# Fitting a minibinder to a carboxymuconolactone decarboxylase family protein

The target is a carboxymuconolactone decarboxylase family protein from Roseobacteraceae, possibly a single domain of it.

Target sequence: MKLRSELPEIAPTSGTQRGAAPIGLLQELPSIELAAIVYLRAWCKGRADREMIGRDFTFVLGEREGKKAAEDWDALMQMLLSGARRPVMRHSLGCECFGGDESAFANMIAAAASQDREDALLFASTLMTGAAAWVAVQVALPLGQAFLRLARNAGLPGTSKVQQTSYRH

The site is largely helical, taking in target L26 to A42, D49 to V60 and R149 to P157, along with the loop from L93 to E96. The binder has 87 residues and meets this surface with its first and fifth helices.

Starting binder: MTEQERLEAQAKKIAERVAELTGDPELAKLPPPKTAEERLEFYSKLYDVALKNPEKMKSPLGTFLIFVLMMQIQRAKEAIAAEKAAQ

Folding the sequences together gives this model.
Amino acid sequence: MKLRSELPEIAPTSGTQRGAAPIGLLQELPSIELAAIVYLRAWCKGRADREMIGRDFTFVLGEREGKKAAEDWDALMQMLLSGARRPVMRHSLGCECFGGDESAFANMIAAAASQDREDALLFASTLMTGAAAWVAVQVALPLGQAFLRLARNAGLPGTSKVQQTSYRH
Amino acid sequence: MTEQERLEAQAKKIAERVAELTGDPELAKLPPPKTAEERLEFYSKLYDVALKNPEKMKSPLGTFLIFVLMMQIQRAKEAIAAEKAAQ
């Protein structure tokens, strides 16, 4: 019996362990959050997957916009690694569960896609130091639009916010 | 655009992406589903083809689409259940 895979190696600083604890299933997420987590996991897996990310963005967005999105994604991932308060915990690429750290990251991307800078900063700040969070949000704003277009190119509405008739006046 | 037209456009785009990744152009020719039961059949077929082609679905886009298919299957099941409960 293999108990080692069932006992997380978490000696666990409680913060790190909380960030990995499963809180939901990927297929239940809105498409932008789902995409954000998949691409976070893929980037962290290694160089081959990072190259595939570039090809995916080019395929979906075209050469110019795709190349920029891939560069911005790479920059954001490096900011996350260098600016995080503690290791950002991720599940494996194919795992259907996601944890709190992945949720915070996904919510940052979704807020950026909605152009909600304040919410994007709130979520980024749960993972990163204040200065790093601010810089990451600046990069995330155009990436949120890229993920919105990724979701639309996979046939899903990019947001659950269907703002049709709104009586805000 | 009506909600049904949006759901049909979604189904068409998902099938086109799966067809491109798997190299199976017949998937892009599937008629768009018009009912929740047809969506369940439609997405289940795409899911089965994707799982039979794991090497072609290994990319992050392929992984994302597999989860999208799982989500659409679940939503179709929920819609069928909701329709039966409303009868």

Structures and effects on binding alike are computed, not measured, and reflect how a structure prediction model judges each interface. Each variant is built on, and compared with, the incumbent, the best design so far.

## 1. E20T/F64E

Binder E20, on helix 1, rests against target F59, while F64, on helix 5, lies among target L34, A35 and A154. The pair is expected to reduce affinity sharply, and the model cannot place the variant reliably. Putting a carboxylate in a nonpolar patch is the likelier culprit, though the changes are not separated.

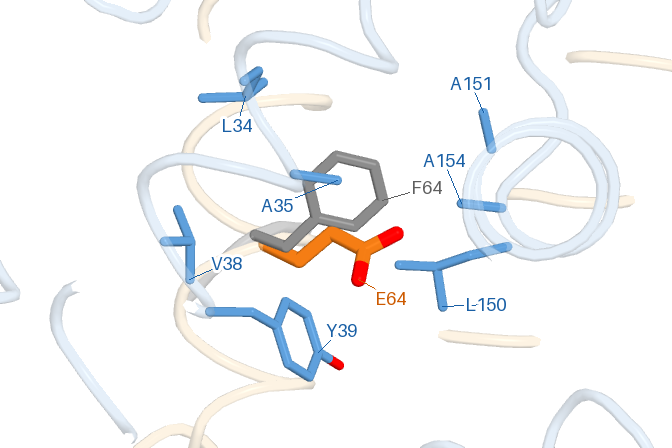
F64E laid onto the earlier pose near target L34, A35 and A154, with the old side chain gray, the new one orange and target residues blue. Only one of the repeated predictions is pictured each time, with dashes for its possible hydrogen bonds; the text follows the consensus of the predictions, so the two can differ.

## 2. F67L

Binder F67, on helix 5, touches target L26, L34 and E96. With leucine, the design ranks lower and has no dependable binding mode. Leucine is still hydrophobic, but may be too small to span these residues.

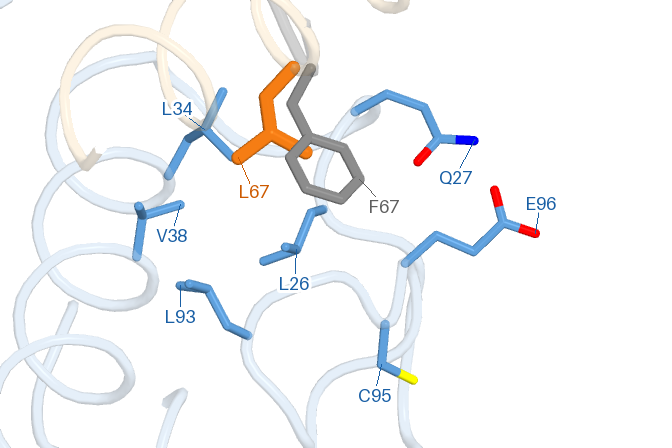
F67L laid onto the earlier pose near target L26, L34 and E96.

## 3. F67I

Isoleucine now replaces the same ring, beside target L26, L34 and E96. This variant is less likely to bind, by the model, and its placement is also uncertain. Two aliphatic losses suggest that the position needs phenylalanine's size or flat face.

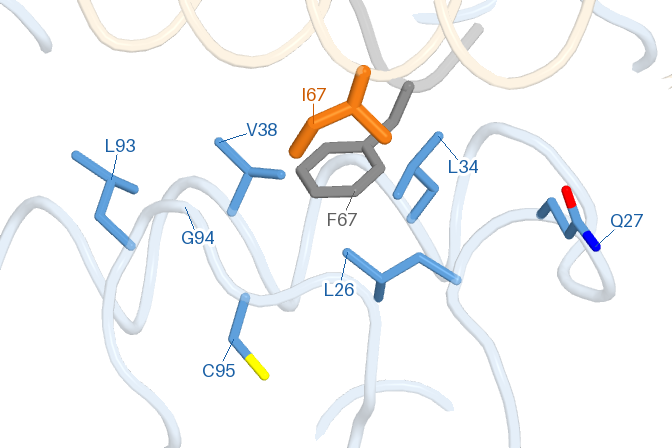
F67I near target L26, L34 and L93.

## 4. R17E/P60N

Binder R17, on helix 1, touches target F59 and hydrogen-bonds to N153, including its backbone. P60, on helix 5, nestles against target Y39, A42 and M52. The variant ranks lower, with no clear docking. Glutamate cannot donate arginine's hydrogen bonds, and asparagine is polar where proline was not, so either could be responsible.

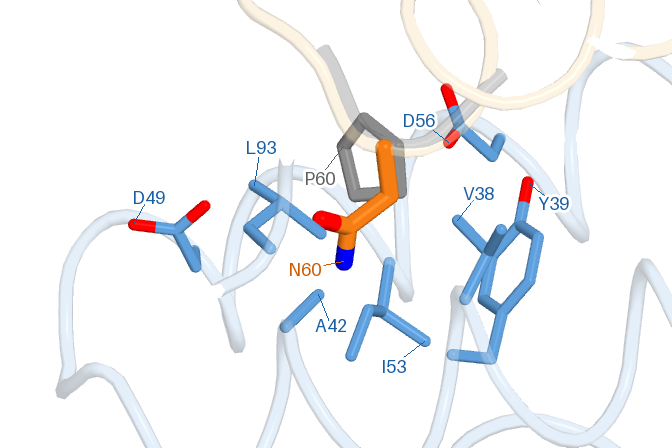
P60N laid onto the earlier pose near target Y39, A42 and D56.

## 5. I14F

Binder I14, on helix 1, only grazes target A154, G155 and L156. Phenylalanine leaves the ranking about level, so the starting design remains the incumbent. The ring merely brushes A154, apparently finding no pocket to fill.

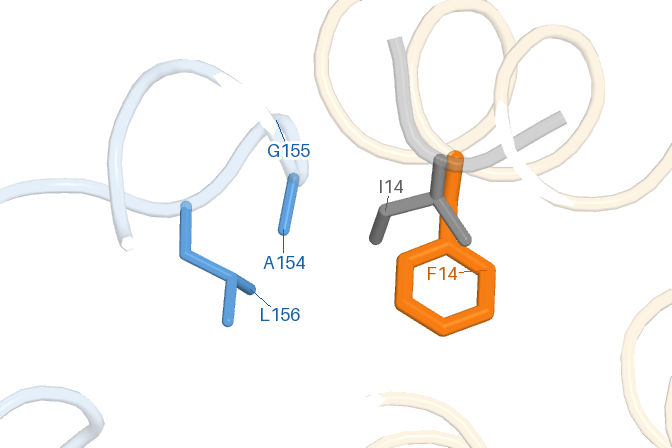
I14F near target A154, G155 and L156.

## 6. M71R

Binder M71, on helix 5, lies against target Q27 and L156. Arginine is expected to enhance affinity greatly, and this variant becomes the incumbent. R71 keeps the Q27 contact and hydrogen-bonds to target S31 and the backbone of L29. Its long stem probably stands in for methionine while its tip reaches polar partners that methionine cannot satisfy.

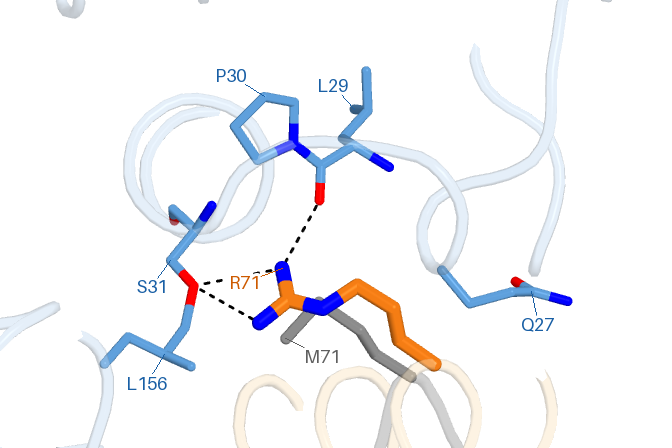
M71R near target Q27, L29 and S31.

## 7. P60V/F64S

Binder P60 sits against target Y39, A42 and M52, and F64 now contacts S31, L34, A35 and A154. Changing both makes binding far less likely, by the model, which finds no convincing arrangement. Serine gives up most of the ring's surface, and valine lacks proline's backbone constraint; their shares of the loss are unknown.

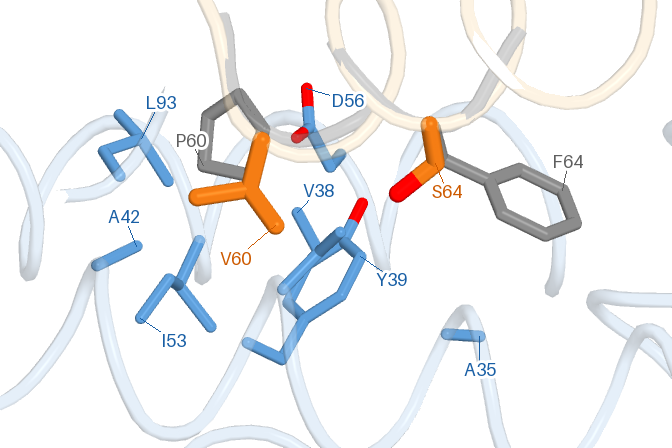
P60V/F64S laid onto the earlier pose near target A35, Y39 and A42.

## 8. E20A/I66L

Binder E20 touches target F59, while I66, on helix 5, has no lasting target contact. The variant ranks higher and both changes are carried forward. A20 still meets F59, L66 stays off the target, and binder I14 settles against target A154. A small nonpolar group may suit F59, and both new residues favor helices, but neither can be credited alone.

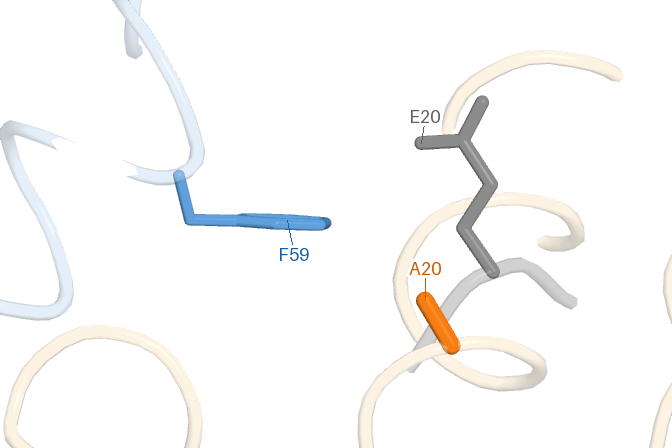
E20A beside target F59.

## 9. Y47L

Binder Y47, on helix 3, makes no consistent contact with the target. Leucine is expected to reduce affinity. It stays off the target too, but binder F64 loses target A154 and binder M70 loses target E96. The tyrosine may support helix 5 from within the binder.

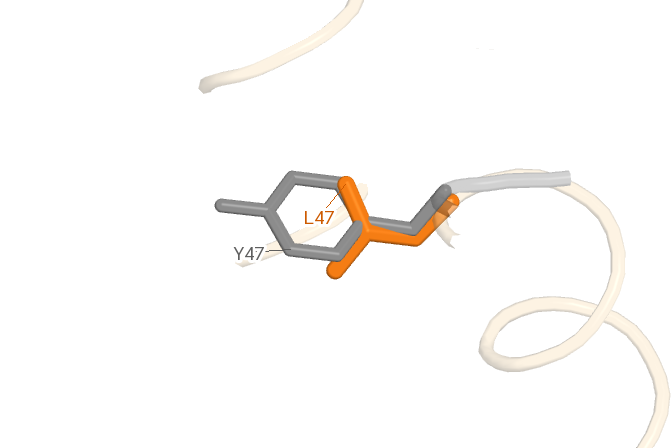
Y47L, with no target residue close enough to draw.

## 10. P60D

Binder P60, against target Y39, A42 and M52, is now changed on its own. Aspartate ranks far lower, and the model cannot settle on a complex. Proline's compact, rigid, nonpolar ring probably matters, and a negative charge near target D49 and D56 may add to the cost.

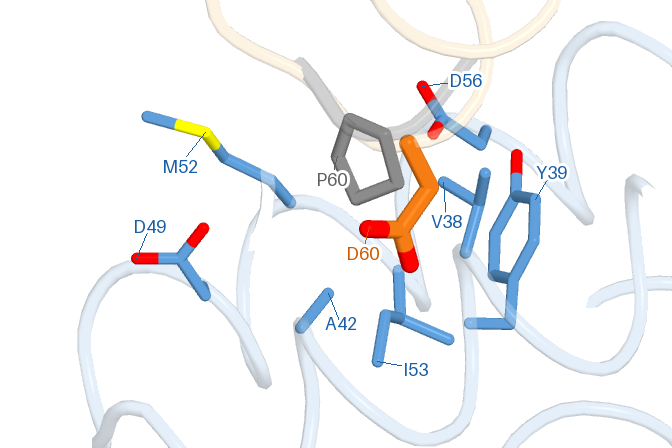
P60D laid onto the earlier pose near target Y39, D49, M52 and D56.

## 11. Y47L/T63I

Binder Y47, away from the target, is changed together with T63, which touches target V38 and L93 from helix 5. By the model, the pair is less likely to bind. I63 keeps both partners, but binder M70 again loses target E96. Y47L alone also ranks lower, so the result says little against isoleucine.

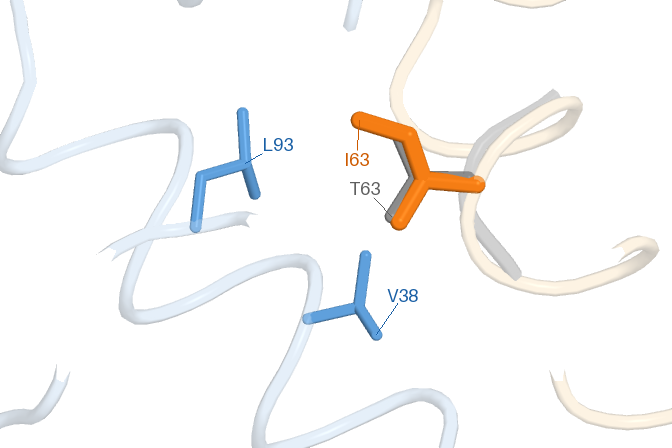
T63I beside target V38 and L93.

## 12. Q72E

Binder Q72, on helix 5, has no persistent target partner. Glutamate is expected to enhance affinity and joins the incumbent. E72 has no such partner either, but binder R17 gains target V60, and F64 trades target L150 for A151. These contacts do not clearly explain the gain.

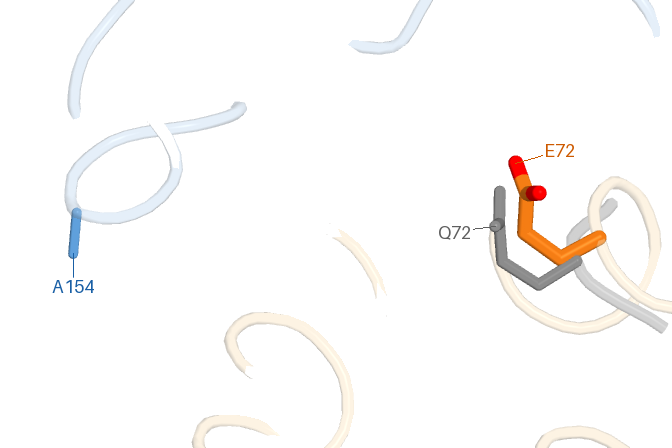
Q72E near target A154.

## 13. R17K/P60S

Binder R17 now touches target V60 and hydrogen-bonds to the backbone of R149 and L150, while P60 retains Y39, A42 and M52. This variant ranks much lower. K17 only leans on target N153, without those bonds. S60 keeps Y39 and makes a backbone hydrogen bond to D56, but loses A42 and M52. Binder Q10 gains target L156, which seemingly cannot offset the losses at the two changed positions.

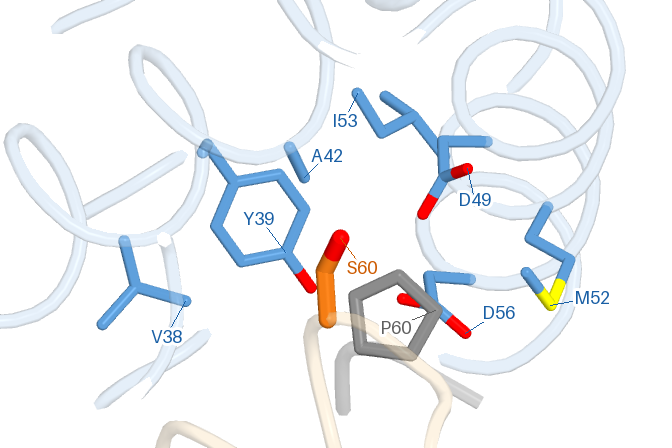
P60S near target Y39, A42, M52 and D56.

## 14. M1L/A9G

Neither binder M1, at the N-terminus, nor A9, on helix 1, holds a regular target contact. Predicted affinity is essentially unchanged, and the incumbent stays. The replacements make no regular contact either, which fits the flat result.

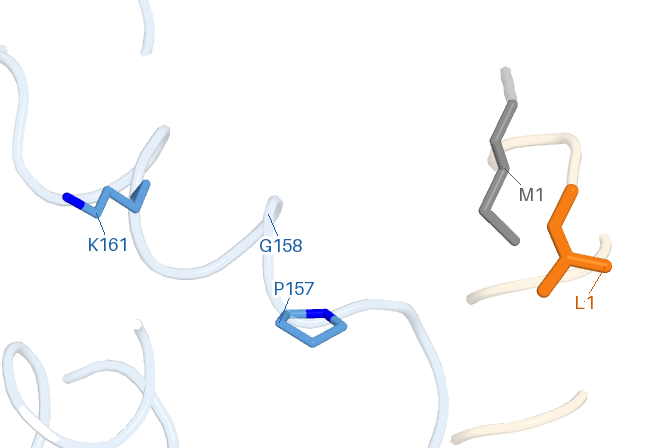
M1L near target P157, G158 and K161.

## 15. K13Q/T63I

Binder K13, on helix 1, lies against target N153 and A154, and T63 against V38 and L93. The model finds this variant more likely to bind, and it takes over as incumbent. Q13 touches N153 and hydrogen-bonds to its backbone, while I63 offers V38 and L93 a fully nonpolar side chain. Both are plausible gains, but neither is tested alone.

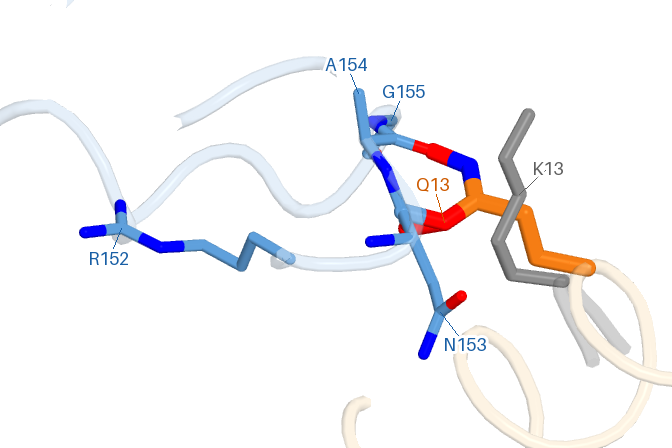
K13Q near target N153 and A154.

## 16. R71M

Binder R71 touches target Q27 and hydrogen-bonds to S31 and the L29 backbone. Restoring methionine is expected to reduce affinity substantially, so arginine stays. M71 keeps only Q27, and the binder shifts on the target, supporting the idea that those hydrogen bonds help fix its position.

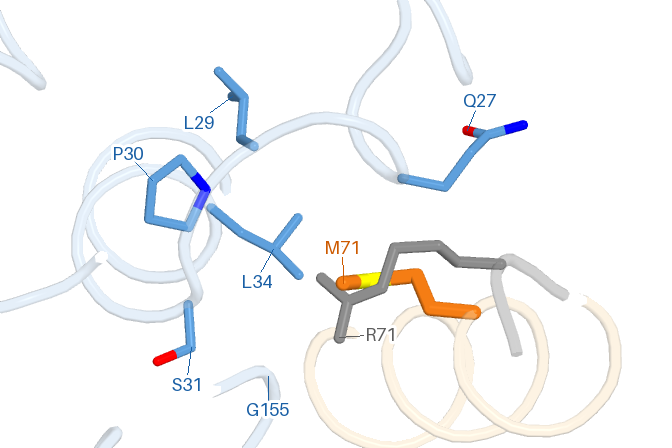
R71M near target Q27, L29 and S31.

## The best design

The best design is variant 15, carrying K13Q/E20A/T63I/I66L/M71R/Q72E. It ranks far higher than the start, and its interface is predicted with confidence.

Final binder: MTEQERLEAQAKQIAERVAALTGDPELAKLPPPKTAEERLEFYSKLYDVALKNPEKMKSPLGIFLLFVLMREIQRAKEAIAAEKAAQ

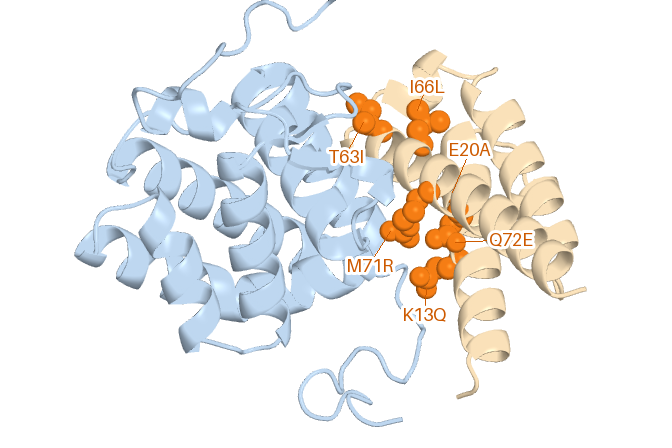
The final complex, with the target pale blue, the binder pale orange and side chains that differ from the start as orange spheres.

## What this target wants

The predictions favor a mostly nonpolar face on binder helix 5, with hydrogen bonds at its ends. Proline is preferred at 60, against target Y39, A42 and M52, and neighboring L61 bonds through its backbone to Y39 and D56. Phenylalanine is preferred at 67, against target L26 and L34, and probably at 64, against L34 and A35, though 64 changes only in pairs. Isoleucine fits at 63, beside V38 and L93. The clearest gain is arginine at 71, which reaches target S31 and the L29 backbone.

On helix 1, the favored design presents hydrogen-bond donors to the target backbone, Q13 to N153 and R17 to R149 and L150, with a small A20 against F59. Away from direct contact, the predictions favor Y47 and E72.

They argue against aspartate at 60, leucine or isoleucine at 67, methionine at 71 and leucine at 47. On the weaker evidence of paired changes, they also discourage other replacements of P60, polar residues at 64 and giving up R17.